# Editing a nanobody against a MoaD family protein

The target was a MoaD family protein from Eubacteriales Family XIII. Incertae Sedis.

Target sequence, possibly a single domain: MKIKYFAYYRQDTGRKSEELDLAPLTVLELLRYLGQRYGKRFSDRILYRGGEDINHQVIVLLNGRNIDFLQGNETIVQREDEVLLFPRIAGG

Starting nanobody, numbered sequentially rather than by an antibody scheme: QVQLVESGGGLVQPGGRLRLSCAASGFTSSIAYMQWYRQSPGTERELVAAIYIGLGIPDYGDSVKGRFTISRDNAKTTVYLEMNSLKPEDTATYYCSALDEDDEYWGRGTQVTVSS

Backbone model:
């Protein structure tokens, strides 16, 4: 699966994108994995309540579709999928 | 400077139609994703419709699916929301949002009122 990071998530992870070889998993499980991979600062930005939920400040697109139109946290990410992570930014 | 300008709101009777526009200008990088949110007084913002600009993939909330259509112009700088079979429950301020590589941007909103 391919992960793309936008805005200040690029500074948090040190990259614009990466390829991950993971078995199919939920979006919530994927974000928990990424939080462990890149440390507490990134984890706190993308997750809520110690990883029990996705932080409402992250916008997650799966193959161009916002997961809010899918199954939210429980949306399945396949090996061939593309995931985009955007931070919501204050002001709106 | 970056701007999103919504237009096309108004007063319409139940069963009527409106077409909203969101014109984007001043972006230095390509817009990746454009969204319509709506909000009534005392409620949280609801994601209504969205379009992934590069592939033109539309998406819709359950409350508007089959009644609303999101589209983009050929220049990919303007997004439209065609609203059909309008109901009183659709009464809200409609906000346009755009995501580029760096930021999320918001328009000021346009009012849609569905009433007899």
């Amino acid at each position: 699966m391919k992960i793309k990071y936008f805005a200040y998530y690029r500074q948090d992870t040190g990259r614009k994108s990466e390829e991950l070889d993971l078995a199919p998993l939920t979006v919530l499980e994927l974000l928990r994995y990424l939080g462990q991979r890149y440390g507490k600062r990134f984890s706190d930005r993308i997750l809520y309540r110690g990883g029990e939920d996705i932080n409402h400040q992250v916008i997650v697109l799966l193959n161009g579709r916002n997961i809010d139109f899918l199954q939210g946290n429980e949306t399945i990410v396949q090996r061939e999928d593309e995931v985009l992570l955007f931070p919501r930014i204050a002001g709106g | 400077q970056v701007q999103l300008v919504e237009s096309g709101g108004g007063l319409v009777q139940p069963g009527g139609r409106l077409r909203l526009s969101c014109a984007a200008s001043g972006f230095t990088s390509s817009i990746a994703y454009m969204q319509w949110y709506r909000q009534s007084p005392g409620t949280e913002r609801e994601l209504v419709a969205a379009i992934y600009i590069g592939l033109g993939i539309p998406d819709y909330g359950d409350s508007v699916k089959g009644r609303f259509t999101i589209s983009r112009d050929n220049a990919k700088t303007t997004v439209y929301l065609e609203m059909n079979s309008l109901k009183p429950e659709d009464t809200a301020t409609y906000y346009c949002s755009a995501l580029d590589e760096d930021d999320e941007y918001w328009g000021r909103g346009t009012q849609v009122t569905v009433s007899s």

All structures and binding changes here were computed, not measured.

## 1. D59E+D103E

In the starting design, the first baseline, binder D59 (CDR2) formed a salt bridge with target R65 and lay against target F69. Binder D103 (CDR3) touched target I89.

Predicted binding fell after D59E+D103E, and no reliable complex emerged. Both edits kept the charge but lengthened the side chain, so either may have misplaced a carboxylate.

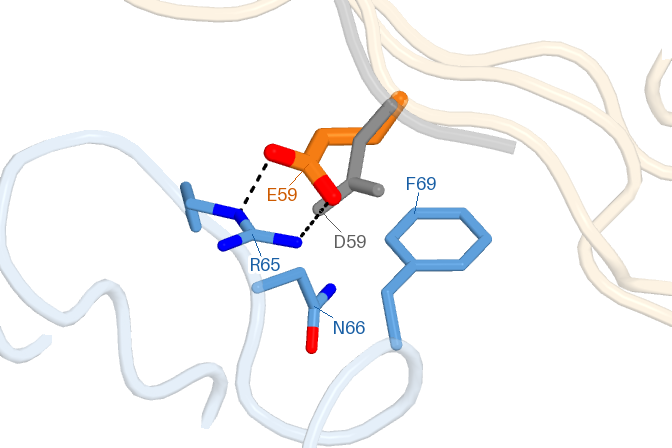
D59E near target R65, N66 and F69, with the old side chain gray, the new one orange and target residues blue. In every panel, a dashed line is a polar contact in that particular model; the text follows the consensus of the predictions, so the two can differ.

## 2. A32P+A50L

Binder A32 (CDR1) grazed target F86, and binder A50 (CDR2) sat against target F69.

With A32P+A50L, recognition was expected to deteriorate, and the binding mode became uncertain. Proline could have distorted CDR1, or leucine could have crowded the target's ring.

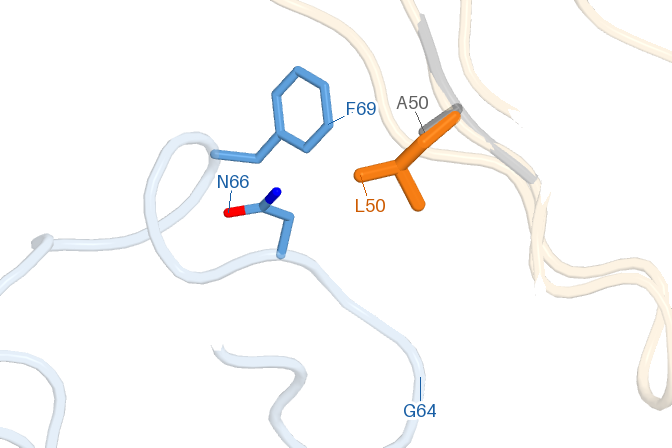
A50L overlaid on the baseline pose, with target G64, N66 and F69.

## 3. P58T

Binder P58 (CDR2) had no consistent contact with the target.

Against the baseline, P58T lost on predicted affinity and could not be placed reliably. Contacts did not explain this, though proline's rigidity may have helped position neighboring D59.

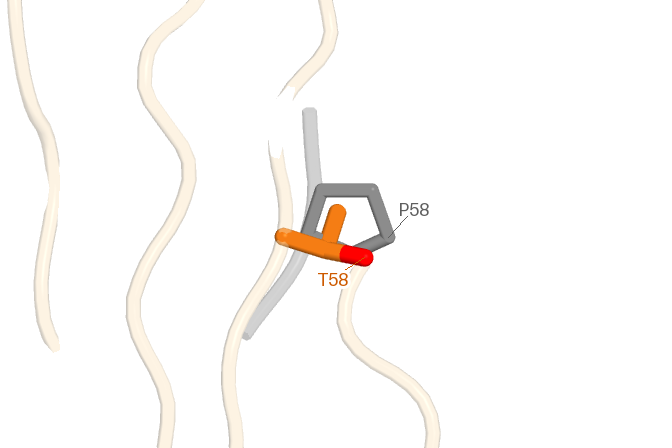
P58T overlaid on the baseline pose, with no target residue close enough to draw.

## 4. D100Y+E104V

In CDR3, binder D100 brushed target F6 and F86, while binder E104 lay along target R88 and formed a salt bridge with it.

Binding after D100Y+E104V was predicted to weaken, with no dependable pose. Valine could not pair with arginine's charge, but the bulky tyrosine may also have contributed.

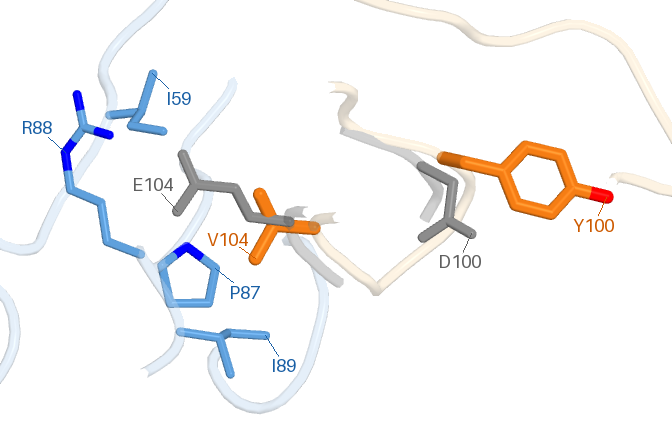
E104V and D100Y overlaid on the baseline pose, with target I59, P87, R88 and I89.

## 5. L99H

Binder L99 (CDR3) rested on the hydrophobic strand residues I59 and F86 of the target.

With L99H, recognition was expected to stay about the same, and leucine was retained. Histidine kept target F86 but lost target I59. Elsewhere, binder A50 left target F69, while binder D59 settled against target R65 and hydrogen-bonded to the target's N66 backbone. These changes may have balanced out.

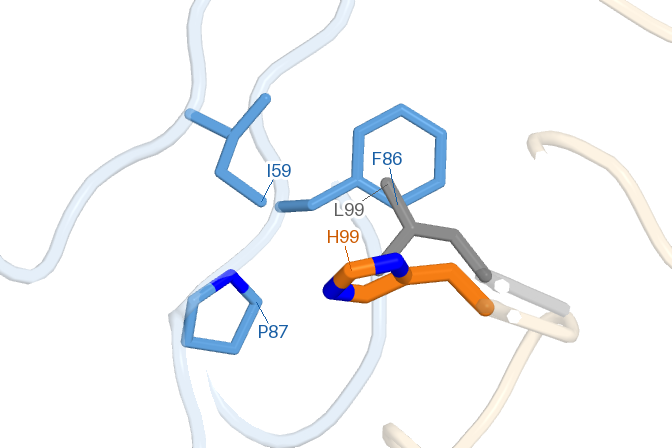
L99H with target I59, F86 and P87.

## 6. Y33Q

Binder Y33 (CDR1) leaned on L61, in a target strand.

Y33Q trailed the baseline in predicted affinity and gave no trustworthy arrangement. A flexible, polar glutamine probably covered the leucine less well than a broad aromatic ring.

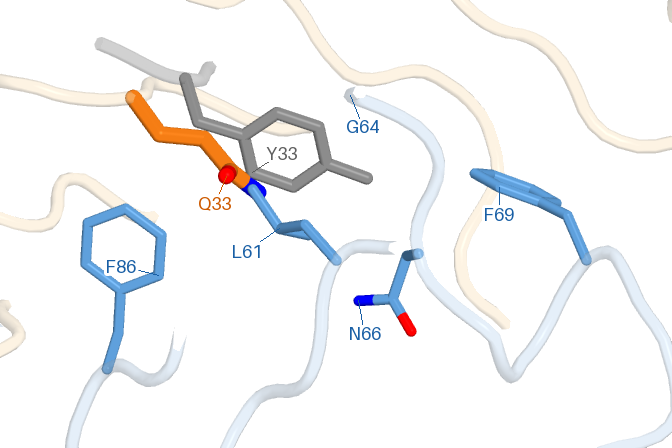
Y33Q with target L61, G64, N66, F69 and F86.

## 7. D103A

Binder D103 held a carboxylate against hydrophobic I89 in the target's C-terminal tail.

Predicted binding improved greatly after D103A, which became the baseline. Alanine kept the I89 contact. Binder E104 gained backbone-to-backbone hydrogen bonds with target I89 and G91, and binder Q35 gained a hydrogen bond to target N66. Removing a charge from a nonpolar contact probably let the tail settle against CDR3.

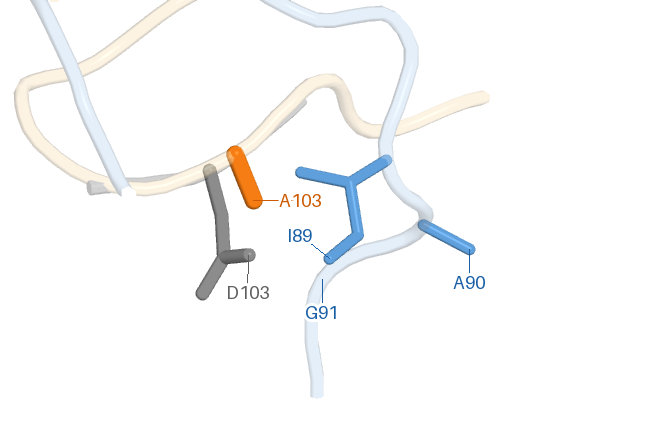
D103A with target I89, A90 and G91.

## 8. E101T

Binder E101 (CDR3) formed a salt bridge with R10 on a target helix and a backbone hydrogen bond with target A7.

With E101T, recognition was expected to deteriorate sharply. Threonine kept the backbone bond and touched target F6, but the salt bridge disappeared, suggesting that the charge pair was the valuable part.

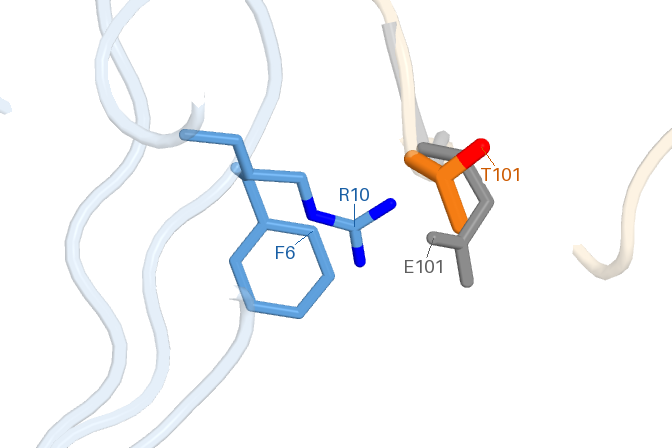
E101T with target F6 and R10.

## 9. A103G

The methyl group of binder A103 lay against target I89.

A103G roughly tied the baseline on predicted affinity, so alanine stayed. Glycine only skimmed target A7, F86, P87 and I89. Binder E104 gained contact with target I59 but lost its backbone bonds to the tail, and binder Y105 left target G91. The earlier gain therefore probably owed more to removing aspartate than to those bonds.

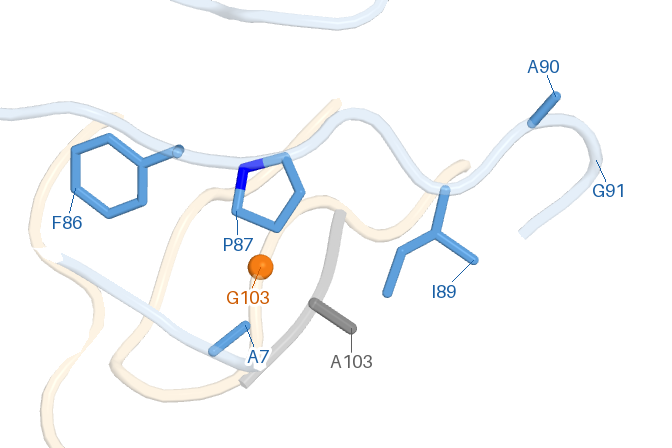
A103G with target A7, F86, P87, I89, A90 and G91.

## 10. I57T

Binder I57 (CDR2) made only glancing contact with target N63.

Binding after I57T was predicted to drop. Threonine had no persistent target contact. So faint a loss hardly explained the result, although isoleucine may have supported the shape of CDR2.

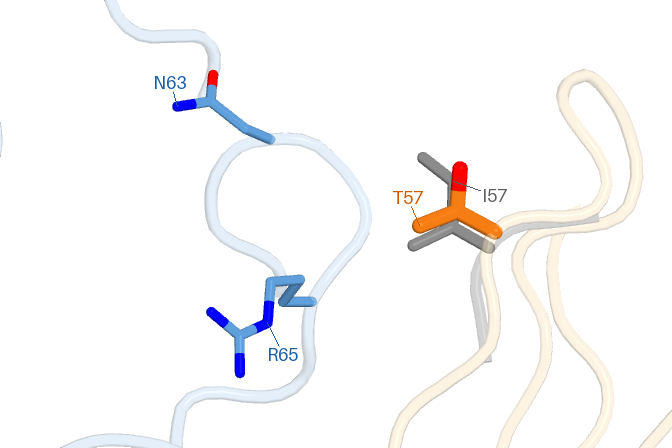
I57T with target N63 and R65.

## 11. E104D

Binder E104 lay along target R88, paired with its charge, and bonded through its backbone to target I89 and G91.

With E104D, recognition was expected to worsen greatly. Aspartate touched target R88 and I89 and hydrogen-bonded to the latter's backbone, but the salt bridge and backbone pairing vanished, as did binder Y105's contact with target G91. Since A103G had shed those backbone bonds harmlessly, the likelier cause was an acid too short to bridge to R88.

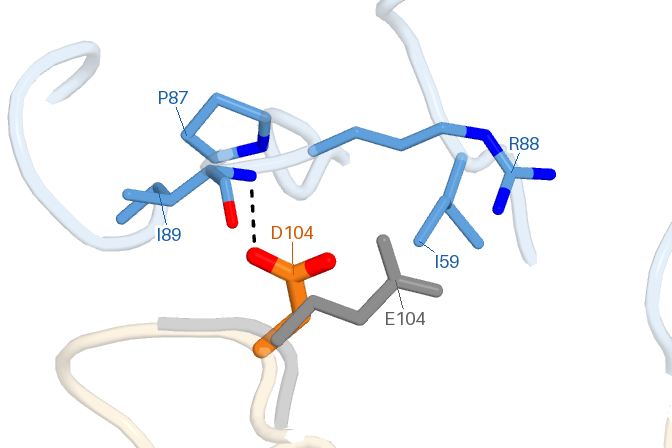
E104D with target I59, P87, R88 and I89.

## 12. D59V

Binder D59 touched target R65 and F69 and formed a salt bridge with the arginine.

Against the baseline, D59V lost heavily on predicted affinity, and its placement was unreliable. Valine might have suited the phenylalanine, but it probably left the arginine without a charged partner.

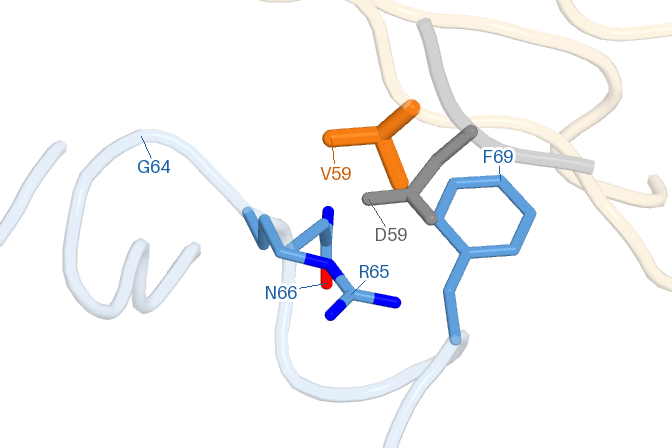
D59V with target G64, R65, N66 and F69.

## 13. L99A+Y105P

In CDR3, binder L99 covered target I59 and F86, and binder Y105 lay against target G91.

Predicted binding fell steeply after L99A+Y105P, leaving no well-defined complex. Alanine offered less hydrophobic surface, while proline removed a ring and constrained the backbone. Either could have been responsible.

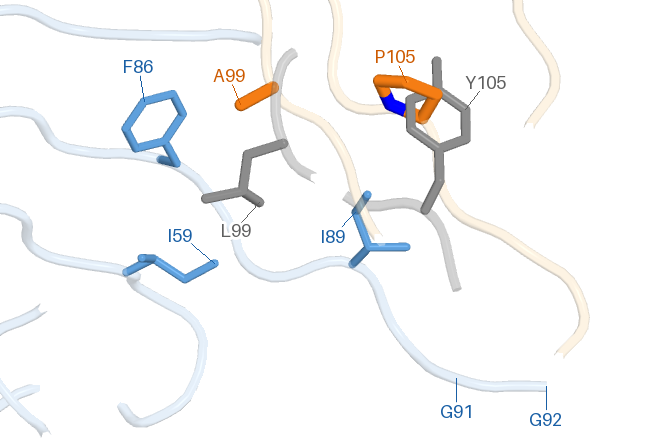
L99A and Y105P with target I59, F86, I89, G91 and G92.

## 14. A32I

In this baseline, binder A32 sat against target F86.

With A32I, recognition was expected to improve, and the variant became the baseline. Isoleucine kept target F86 and also reached target F6. Its larger hydrophobic side chain probably filled spare room beside these aromatic strand residues.

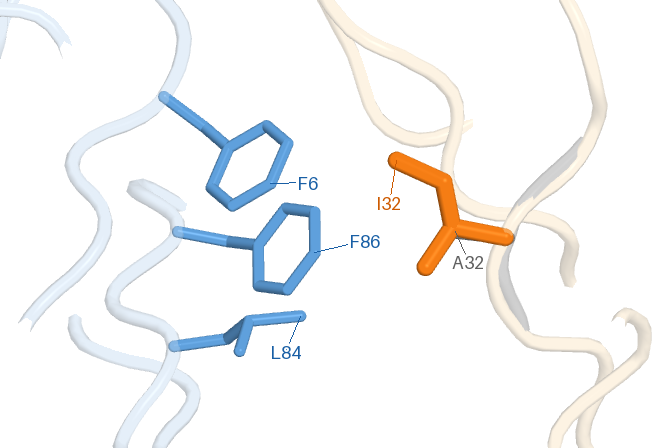
A32I with target F6, L84 and F86.

## 15. Q35R

Binder Q35 (CDR1) hydrogen-bonded to N66 in a target loop.

Q35R fell far behind the baseline in predicted affinity. The hydrogen bond was lost, and the new arginine sat close to target R88. Binder I32, L47 and E104 lost their close fit against target F6, N66 and R88, respectively. Charge repulsion and extra bulk probably unsettled the wider interface.

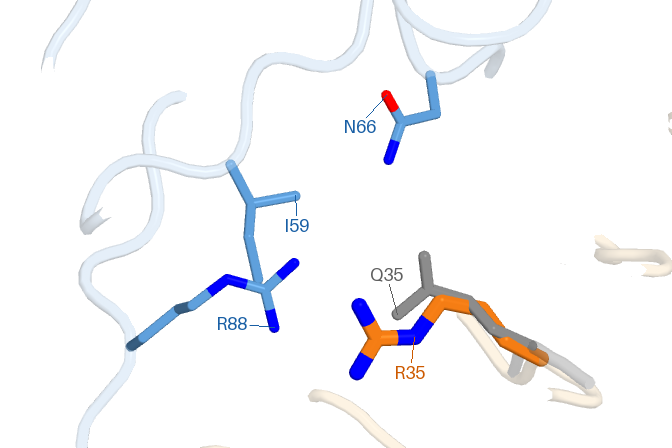
Q35R with target I59, N66 and R88.

## 16. Y52F+L55K

In CDR2, binder Y52 rested on target L61 and G64, while binder L55 had no lasting target contact.

Binding after Y52F+L55K was predicted to strengthen, making this the baseline. Phenylalanine kept the same partners, and lysine made no consistent contact, so contacts did not explain the gain. Dropping a hydroxyl beside a nonpolar surface or replacing an exposed leucine might have helped, but neither edit was tested alone.

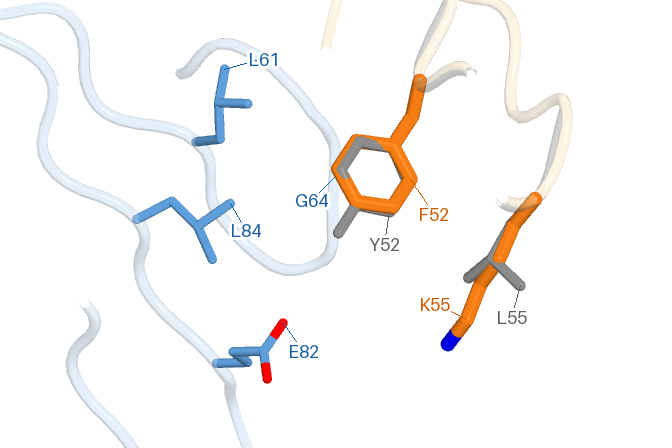
Y52F and L55K with target L61, G64, E82 and L84.

## 17. D59N+L99P

Binder D59 still paired with target R65 beside target F69, and binder L99 still covered target I59 and F86.

With D59N+L99P, recognition was expected to deteriorate severely, and no credible pose remained. Asparagine removed the charge, as valine had, but proline could also have distorted CDR3.

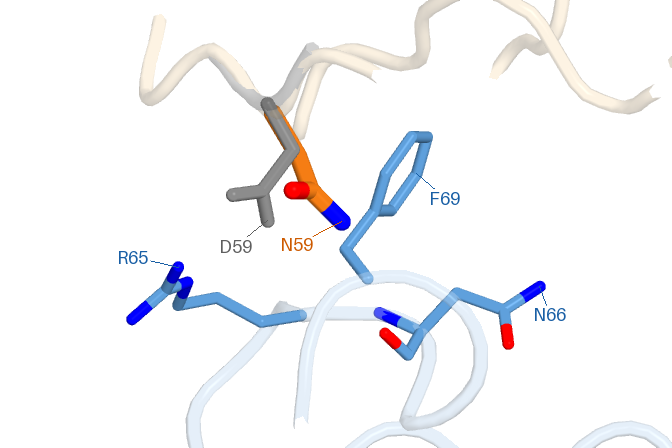
D59N overlaid on the baseline pose, with target R65, N66 and F69.

## What the predictions favored

The best design carried A32I+Y52F+L55K+D103A. Its modelled interface was confident, and its predicted binding was far better than the start's.

Final sequence: QVQLVESGGGLVQPGGRLRLSCAASGFTSSIIYMQWYRQSPGTERELVAAIFIGKGIPDYGDSVKGRFTISRDNAKTTVYLEMNSLKPEDTATYYCSALDEDAEYWGRGTQVTVSS

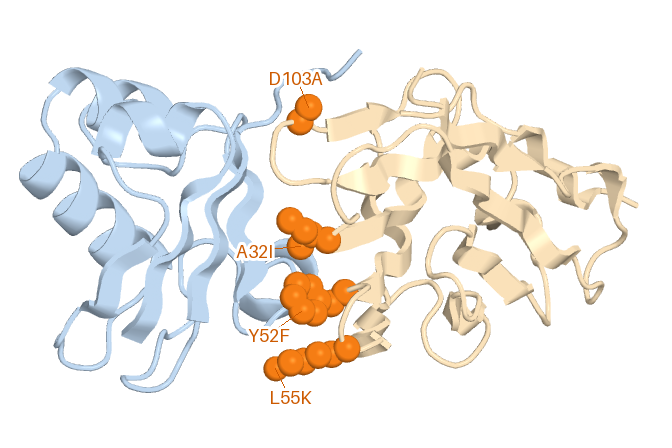
The final complex, with the target pale blue, the binder pale orange and side chains that differ from the start as orange spheres.

The predictions favored acids facing the target's arginines: binder D59 for R65, E101 for R10 and E104 for R88. Reach mattered as well as charge at binder position 104, where aspartate could not replace glutamate.

On the target's strands, they favored hydrophobic cover: binder I32 over F6 and F86, aromatic Y33 and F52 over L61, and L99 over I59 and F86, although histidine was tolerated at 99. Binder position 103 did best small and uncharged beside target I89, and neutral, polar binder Q35 suited target N66. Framework contacts, never edited, included binder Y37 with target R88 and binder L47 with target N66 and F69.

The predictions argued against removing the paired acids, placing an acid at binder position 103 or an arginine at 35, and swapping binder I57 or P58 for threonine despite their scant contact. Every variant that introduced proline also fared worse, though always alongside another edit.